# Antibody Fv variants against the bacterial ribonuclease VapC

The target is the ribonuclease VapC: MENRVVIDTSVFLAILLQENDAKQYRQALLDIHKALVSSATMVEMYIVVSHRLGAEGIILLNQMLASDLFEVKSVTPEQAEIAQNGYLRYGKGRDPAGLNFGDLFSYALAKQEDLPLLFKGFDFSKTDLQSAL

The starting Fv, numbered sequentially along each chain: VH: QVQLVESGGVVVQPGGSLRLSCAASGFTFRYVFMHWVRQAPGKGLEWVSLISDQGEYSHYSDSVKGRFTISRDNSKNSLYLQMNSLRTEDTALYYCAKFQNYVGGKDYIDAWGQGTLVTVSS VL: QSVLTQPPSASGTPGQRVTISCSGSSANIFLLFANWYQHLPGTAPKLLIYSRRKRASGVPDRFSGSKSGTSASLAISGLQSEDEADYYCAALDGNARYVFGGGTKLTVL

Predicted starting complex, target first:
């Protein structure tokens, strides 16, 4: 069976910024067959990486996203409905999980695909998603 | 047919300067990131530098940073390497090399020239 | 300084399978996407494998790429005399520099 996960922006940032906790996320990526990425998450990553790391970060991000380890998935109307329901249940200002706009696309993809999510931080841990870590 | 033709390699003294050129044809040069890669006698390949398709970004190996400057002239389909403060360890065959012409971060080289020899000796 | 380590030499007889390794820092995730080049001295290098396991156009399927941990591997099955060459892995490092391995001289006995 393939080991497949959905990956959130927070993990890409931890790896690209070489944060103190990046080792566990690098190890998780070594152990998976495929990481699914929402196309909305991809847009968010380009914006954040461009701002934080400039051209060097964009070069590295592009190489990761073009590889066969990652599969970029379109945002569908079904995913938009899942994201809406995710916001009603877990959204910022409504629940301790506090999912923001960008988080909802990772949430929706993981729910639609019935896959665990690879993420950094506390927000997703308070949702109904399984952690890939 | 993709062609990359390097020129300008000569014998030069340590501390000297030299400019290499690469003439490109057979593809749309202004859409393509370009590299310099070198091979010292008896050694392996060493990446030297890259430049983005419009020249807005360039990057260097630690061994040449501060001494070498990569540049391009898209109107002449030409790539350049200005080499200053040359050292004997810069002696190598210098290849002009083309990245895959694709937006989206391809990091591999799919065409190379035959190289131009730079010899740094007194 | 990022370093990619390859064995300096490898050998095999025609028909055998040969594997060439490429290793670097465990912090360098970009080794998962290593490229492989074949180089016959006196000629231009040739791309064999990109993004770990994708074959370049015209490369026979007896060439394959794989990984083990942060190490990349090139395998050549059904070894042929024309496979005698230098082989280089390459990858980005964490500072967006392109790095070649030291090269492996493959001898076909």
């Amino acid at each position: 069976m393939e080991n497949r996960v959905v990956i959130d922006t927070s993990v890409f940032l931890a790896i690209l910024l070489q944060e103190n906790d990046a080792k566990q996320y690098r190890q998780a990526l070594l152990d998976i067959h495929k990481a699914l990425v929402s196309s909305a998450t991809m847009v968010e990553m380009y914006i954040v990486v461009s701002h934080r790391l400039g051209a060097e970060g964009i070069i590295l991000l592009n190489q990761m996203l073009a590889s066969d380890l990652f599969e970029v998935k379109s945002v569908t109307p079904e995913q938009a409905e899942i994201a809406q329901n995710g916001y009603l249940r877990y959204g910022k200002g409504r629940d301790p999980a506090g999912l923001n706009f960008g988080d909802l696309f990772s949430y929706a993809l993981a729910k639609q695909e019935d896959l665990p999510l690879l993420f950094k931080g506390f927000d997703f841990s308070k949702t109904d998603l399984q952690s890939a870590l | 047919q993709v062609q990359l033709v390097e020129s300008g390699g000569v014998v030069v003294q340590p501390g000297g300067s030299l400019r290499l050129s690469c003439a490109a044809s057979g593809f749309t040069f202004r859409y393509v990131f370009m590299h310099w890669v070198r091979q010292a006698p008896g050694k392996g390949l060493e990446w030297v530098s890259l430049i983005s398709d419009q020249g807005e970004y360039s990057h260097y190996s630690d061994s040449v940073k501060g001494r070498f400057t990569i540049s391009r002239d898209n109107s002449k389909n030409s790539l350049y390497l200005q080499m200053n403060s040359l050292r004997t360890e810069d002696t190598a065959l210098y290849y002009c090399a083309k990245f895959q012409n694709y937006v989206g971060g391809k990091d591999y080289i799919d065409a190379w020239g035959q190289g131009t020899l730079v010899t740094v000796s007194s | 300084q990022s370093v990619l380590t390859q064995p300096p030499s490898a050998s095999g007889t025609p028909g055998q399978r040969v594997t060439i390794s490429c290793s670097g820092s465990s912090a360098n995730i970009f080794l998962l996407f290593a490229n492989w080049y074949q180089h016959l001295p006196g000629t231009a290098p040739k791309l064999l494998i990109y993004s770990r396991r994708k074959r370049a156009s015209g490369v026979p399927d007896r060439f394959s790429g794989s990984k083990s941990g942060t190490s990349a591997s090139l395998a050549i099955s059904g070894l042929q005399s024309e496979d005698e060459a230098d082989y280089y892995c390459a990858a980005l490092d964490g500072n967006a520099r392109y790095v070649f391995g030291g090269g492996t001289k493959l001898t076909v006995l």

All structures and effects on binding described here are computed, not measured.

## Tyrosine in place of heavy-chain Phe33, leucine and lysine in place of light-chain Gly94 and Asn95

Phe33 has no steady contact, while Gly94 and Asn95 in CDR-L3 graze target Gln18 and, respectively, Leu60 and Glu56. The variant is predicted to bind better and becomes the baseline. Tyr33 packs against target Ile59 and Leu94 against Gln18, while Lys95 only brushes Glu56. Added packing may explain the gain.

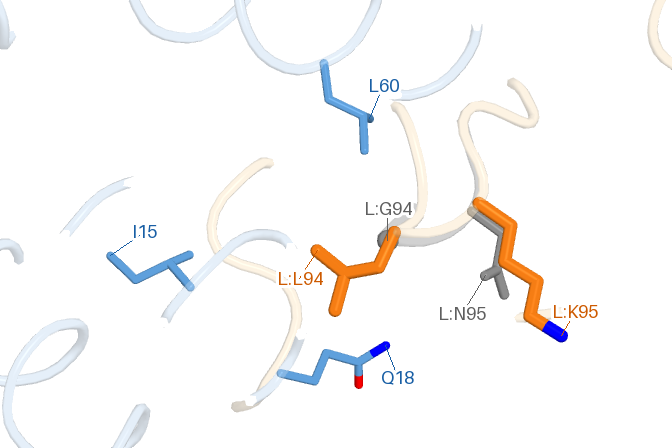
Light-chain Leu94 and Lys95 near target Ile15, Gln18 and Leu60, with old side chains gray, new ones orange and target residues blue. These views use one predicted model apiece and draw its polar contacts as dashes; a bond that most other predictions lack is treated as absent in the text.

## Tryptophan and histidine in place of light-chain Leu92 and Leu94

Leu92 rests on target Ile59, Leu60 and Gln63, and Leu94 on Gln18. Predicted affinity is essentially unchanged, so the baseline stays. Both rings retain these contacts, and Trp92 adds a hydrogen bond to Gln63, suggesting room for aromatics but little benefit.

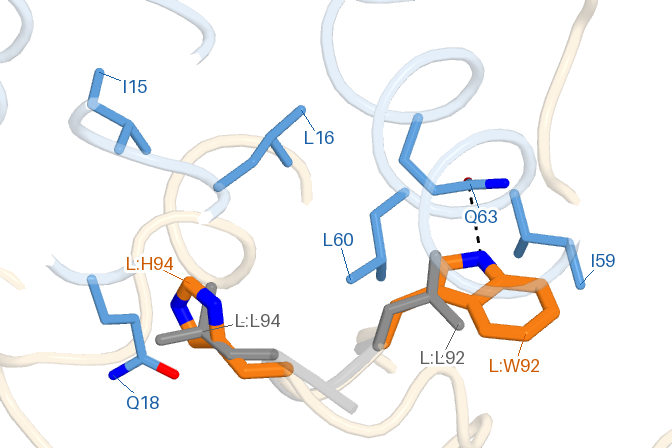
Light-chain Trp92 and His94 beside target Gln18, Ile59, Leu60 and Gln63.

## Isoleucine and arginine in place of light-chain Phe33 and Asp93

Phe33 in CDR-L1 covers target Gln63, Met64, Ser67 and Leu69; Asp93 skims Leu60. This variant is expected to be a far weaker binder and is dropped. No reliable complex emerges, perhaps because isoleucine cannot cover the same surface or arginine crowds the interface.

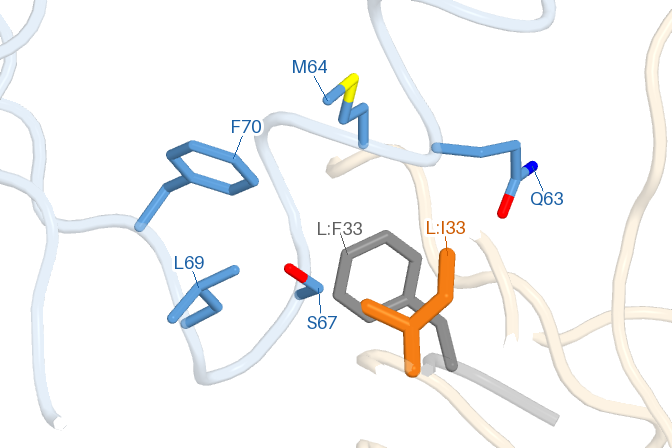
Light-chain isoleucine in place of Phe33, near target Gln63, Met64 and Leu69.

## Tyrosine, arginine and arginine in place of light-chain Ile29, Phe30 and Ala96

Ile29 contacts target Ile15, Arg26 and Leu29; Phe30 contacts Leu16, Leu60, Gln63 and Met64; Ala96 contacts Glu56, Ile59 and Leu60. The substitutions are predicted to be very damaging and are discarded. The binding mode becomes uncertain, plausibly because two long, charged side chains meet a largely hydrophobic surface.

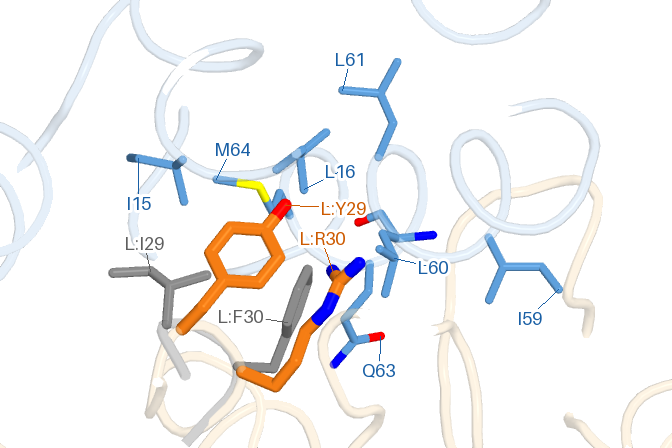
Light-chain Arg30 and Tyr29 laid onto the earlier pose, near target Ile15, Leu16 and Leu60.

## Valine and asparagine in place of light-chain Leu32 and Phe33

Leu32 lies against target Leu30, and Phe33 against the patch around Met64. Predicted affinity decreases sharply, and the baseline is kept. The model finds no convincing placement; shortening both neighbors may remove too much nonpolar contact at once.

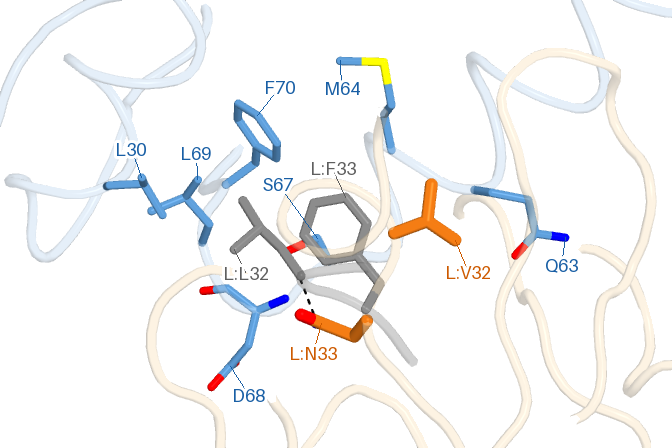
Light-chain Val32 and Asn33 near target Leu30, Met64 and Leu69.

## Methionine in place of heavy-chain Gly104, valine in place of light-chain Leu32

Gly104 in CDR-H3 grazes target Ala66, and Leu32 meets target Leu30. The result is a much poorer predicted binder, with no dependable pose, and is set aside. Valine's recurrence suggests that it fits poorly, although it is not tested alone.

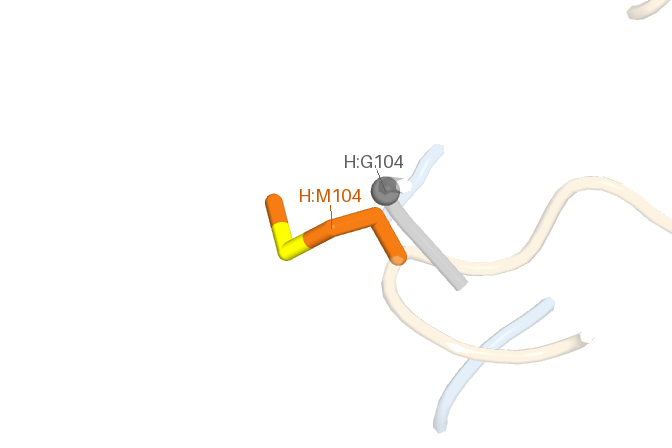
Heavy-chain methionine in place of Gly104, with no target residue close enough to draw.

## Phenylalanine in place of heavy-chain Tyr33, proline in place of light-chain Ala56

Tyr33 touches target Ile59, whereas Ala56 has no stable partner. The pair is predicted to be tolerated, without displacing the baseline. Neither new residue contacts the target steadily, and light-chain Phe33 loses Gln63. Tyr33 therefore probably contributes little to the first variant's gain.

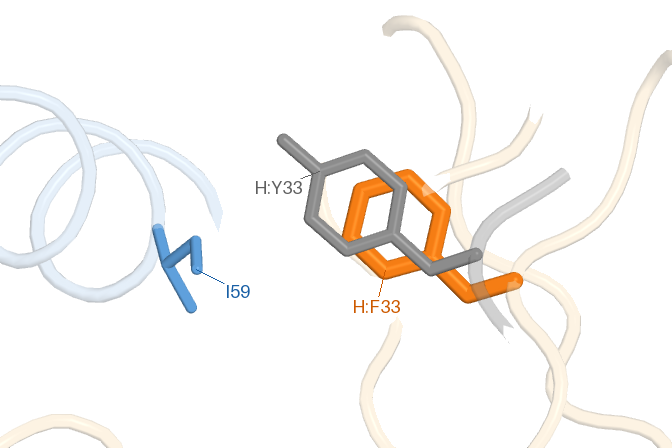
Heavy-chain phenylalanine in place of Tyr33, beside target Ile59.

## Glutamate, arginine and isoleucine in place of light-chain Leu32, Phe33 and Ala96

These residues cover target Leu30, the Met64 patch and the Ile59–Leu60 surface, respectively. The variant is predicted to bind far worse and is abandoned. Its orientation is unresolved. Charges facing nonpolar surface would be costly to strip of water, and isoleucine may be too bulky.

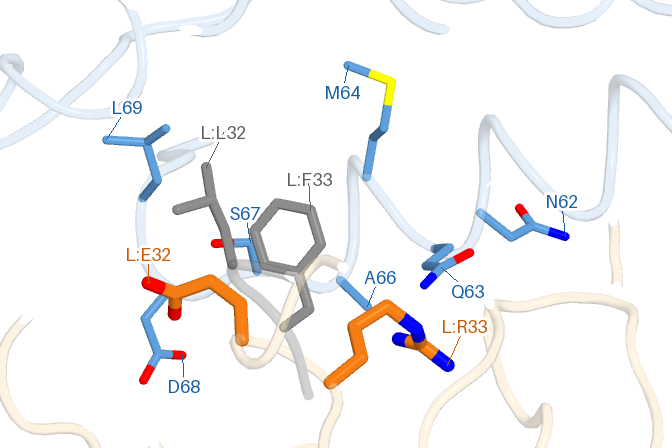
Light-chain Glu32 and Arg33 near target Met64, Asp68 and Leu69.

## Aspartate and histidine in place of heavy-chain Gly105 and Asp107, arginine in place of light-chain Leu32

Gly105 brushes target Asn62, Gln63 and Ala66; Asp107 packs against Gln63, and Leu32 against target Leu30. Predicted affinity decreases steeply, leaving the baseline in place. Without a trustworthy structure, charge at light-chain 32 and lost CDR-H3 flexibility both remain possible causes.

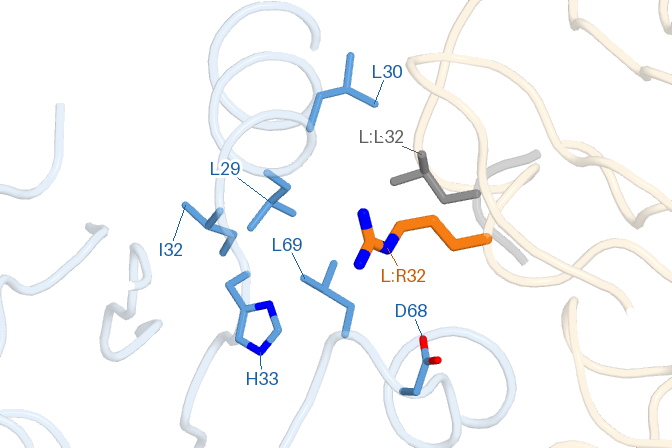
Light-chain arginine in place of Leu32, near target Leu29, Leu30 and Leu69.

## Valine and proline in place of light-chain Phe30 and Arg53

Phe30 sits among target Leu16, Leu60, Gln63 and Met64, and Arg53 forms a salt bridge with Asp68. A much weaker binder is expected, and neither substitution is kept. No credible pose is found, perhaps because hydrophobic packing and an ion pair are removed together.

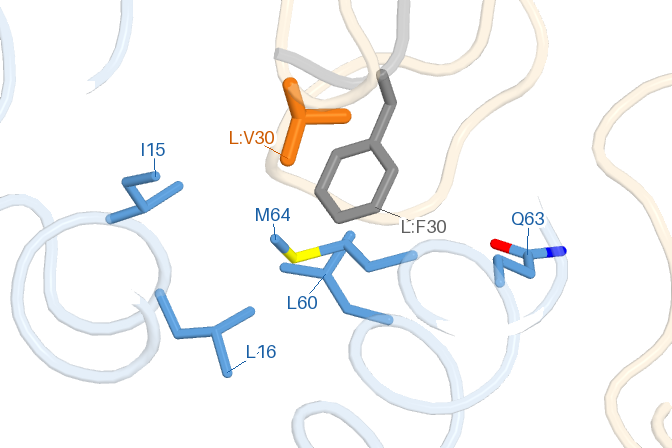
Light-chain valine in place of Phe30, near target Leu16, Leu60 and Met64.

## Asparagine in place of heavy-chain Gly104, glycine in place of light-chain Ala96

Gly104 skims target Ala66, while Ala96 nestles against Glu56, Ile59 and Leu60. This combination is predicted to be strongly damaging and is rejected. The complex is poorly defined. Glycine removes a packing methyl group and may loosen CDR-L3, though asparagine could also contribute.

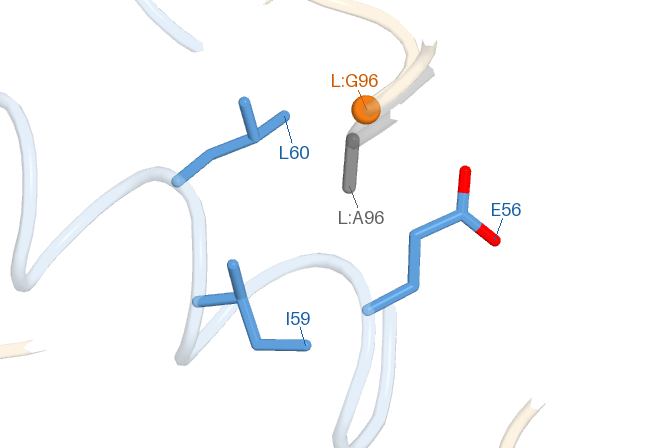
Light-chain glycine in place of Ala96, beside target Glu56, Ile59 and Leu60.

## Glycine, valine and isoleucine in place of light-chain Ala27, Ile29 and Phe33

Ala27 grazes target Gln18 and Arg26, Ile29 meets Ile15, Arg26 and Leu29, and Phe33 covers the Met64 patch. The variant is a far poorer predicted binder, so the baseline holds. It settles into no clear pose, possibly because three smaller residues leave CDR-L1 underpacked.

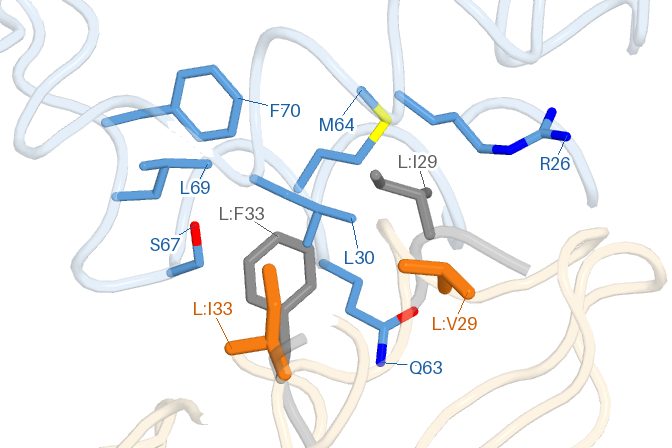
Light-chain Val29 and Ile33 near target Arg26, Leu30, Met64 and Leu69.

## Tryptophan and tyrosine in place of heavy-chain Phe99 and Asp107

Within CDR-H3, Phe99 has no lasting contact and Asp107 rests on target Gln63. Predicted affinity increases, making this the baseline. Trp99 only brushes target Ile59, but Tyr107 packs against Asn62 and Gln63 and hydrogen-bonds to Asn62. A ring bearing a hydroxyl plausibly suits these amides, although the substitutions are not separated.

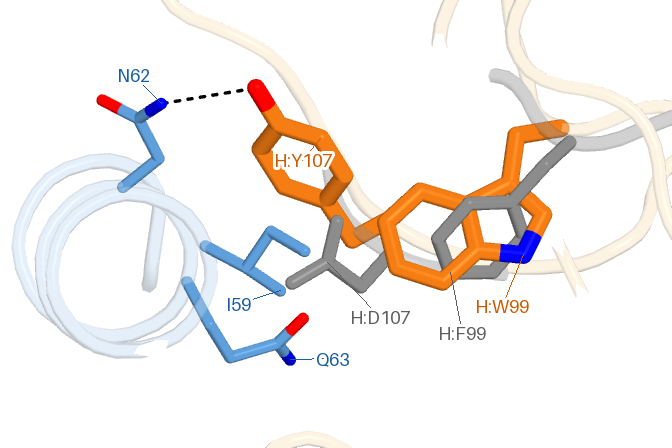
Heavy-chain Trp99 and Tyr107 beside target Ile59, Asn62 and Gln63.

## Leucine and asparagine in place of light-chain Phe30 and Lys95

Phe30 still occupies the target's Leu16–Leu60–Met64 surface, and Lys95 skims Glu56. The variant is predicted to bind worse and is not retained. The new leucine makes no steady contact, and Asn95 grazes target Gln18 and Glu56. Target Ile59 trades light-chain Ala96 for heavy-chain Tyr107. In this pose, leucine probably lacks the ring's reach.

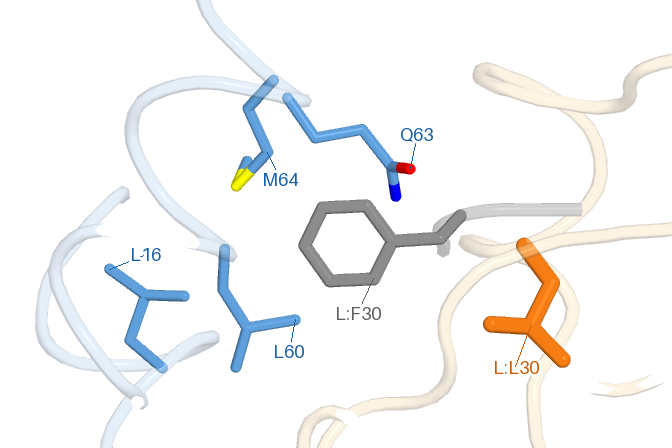
Light-chain leucine in place of Phe30, near target Leu16, Leu60 and Met64.

## Lysine in place of heavy-chain Gly104, asparagine in place of light-chain Phe33 and Arg52

Gly104 grazes target Ala66, Phe33 covers the Met64 patch, and Arg52 pairs with Asp68. The variant is expected to be a stronger binder and becomes the baseline. Lys104 packs against target Asn62, Asn33 brushes Gln63 and Ser67, and Asn52 has no steady partner.

These local contacts hardly explain the gain, but the pose also shifts. Light-chain Phe30 leaves target Leu60, light-chain Ser26 hydrogen-bonds to target Arg26, and heavy-chain Tyr107 gains a backbone hydrogen bond with Gln63. Asn33 earlier accompanied a large predicted loss, so its effect probably depends on context.

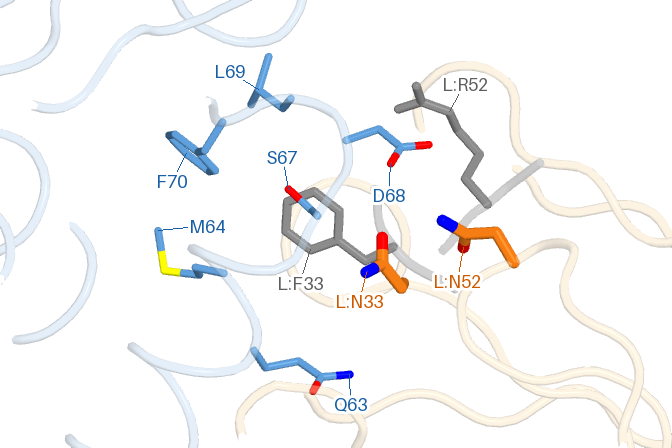
Light-chain Asn33 and Asn52 near target Gln63, Ser67 and Asp68.

## Leucine and phenylalanine in place of light-chain Phe30 and Leu32

In the shifted pose, Phe30 contacts target Leu29, Leu30 and Leu69, while Leu32 contacts Leu60, Gln63 and Met64. The exchange is predicted to be advantageous and is carried forward. Light-chain Leu30 keeps those partners and adds target Arg26. Phe32 keeps its predecessor's packing, though not a backbone hydrogen bond with Gln63. Light-chain Leu31 gains one with target Ser67, while heavy-chain Lys104 and Tyr107 lose interactions with Asn62.

An aromatic ring again covers target Leu60 and Met64, which may explain why leucine at light-chain 30 is now accommodated.

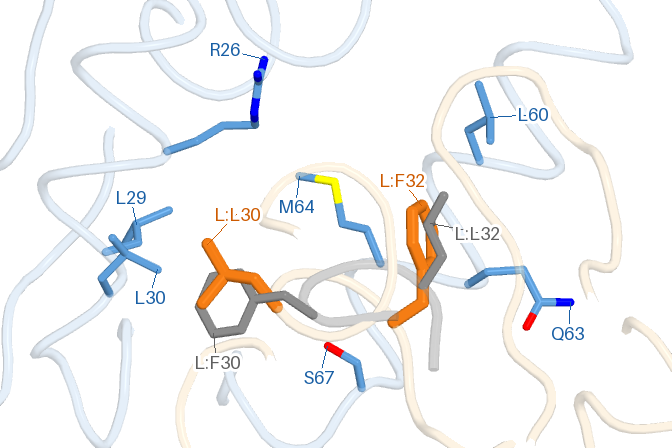
Light-chain Leu30 and Phe32 near target Arg26, Leu29, Leu60 and Met64.

## Serine and aspartate in place of heavy-chain Glu56 and Asn101

Neither original residue contacts the target steadily. Predicted affinity stays about level, and the baseline stands. The replacements likewise find no partner, which probably explains the result, although heavy-chain Tyr107 gains a backbone hydrogen bond with target Gln63.

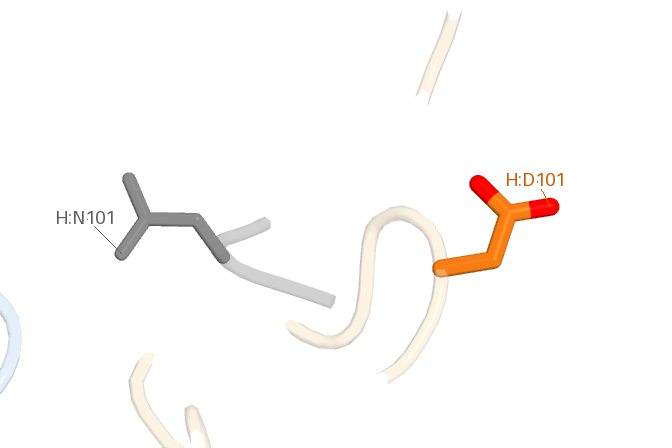
Heavy-chain aspartate in place of Asn101, with the earlier binder laid onto the new pose and no target residue close enough to draw.

## What the predictions favor against VapC

The best design is the variant that introduces light-chain Leu30 and Phe32, predicted to bind far better than the starting Fv: VH: QVQLVESGGVVVQPGGSLRLSCAASGFTFRYVYMHWVRQAPGKGLEWVSLISDQGEYSHYSDSVKGRFTISRDNSKNSLYLQMNSLRTEDTALYYCAKWQNYVKGKYYIDAWGQGTLVTVSS VL: QSVLTQPPSASGTPGQRVTISCSGSSANILLFNANWYQHLPGTAPKLLIYSNRKRASGVPDRFSGSKSGTSASLAISGLQSEDEADYYCAALDLKARYVFGGGTKLTVL

It also carries heavy-chain Tyr33, Trp99, Lys104 and Tyr107, and light-chain Asn33, Asn52, Leu94 and Lys95.

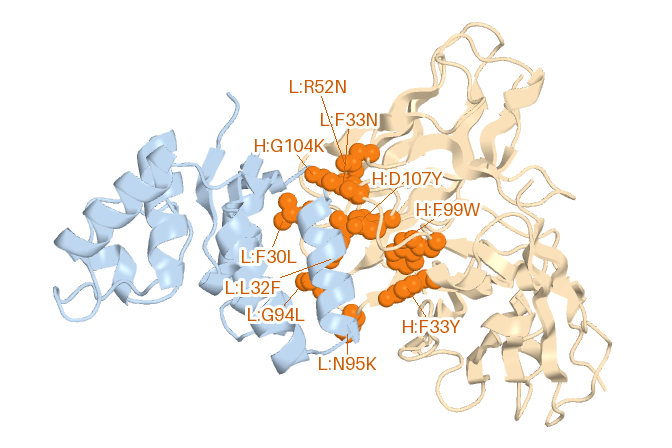
The final complex, with the target pale blue, the binder pale orange and side chains differing from the start as orange spheres.

The predictions favor a hydrophobic center supplied by the light chain: an aromatic ring at 32 over target Leu60, Gln63 and Met64, leucine at 30 against target Leu29, Leu30 and Leu69, and leucine at 31 against Met64 and Phe70. Leu92 and the small Ala96 complete the packing around target Leu60.

Polar groups suit the rim. Light-chain Asn33, Asn52 and Arg53 engage target Asp68, and light-chain Ser26 engages Arg26. Heavy-chain Tyr57 covers target Glu56 and Ile59, while Tyr107 covers Asn62, Gln63 and Ala66.

The predictions argue against charges facing the hydrophobic center, shrinking several CDR-L1 residues together, and leaving target Leu60 and Met64 without a ring. Because these lessons come from combined substitutions and a pose that moves, each side chain is best chosen for the target surface it faces.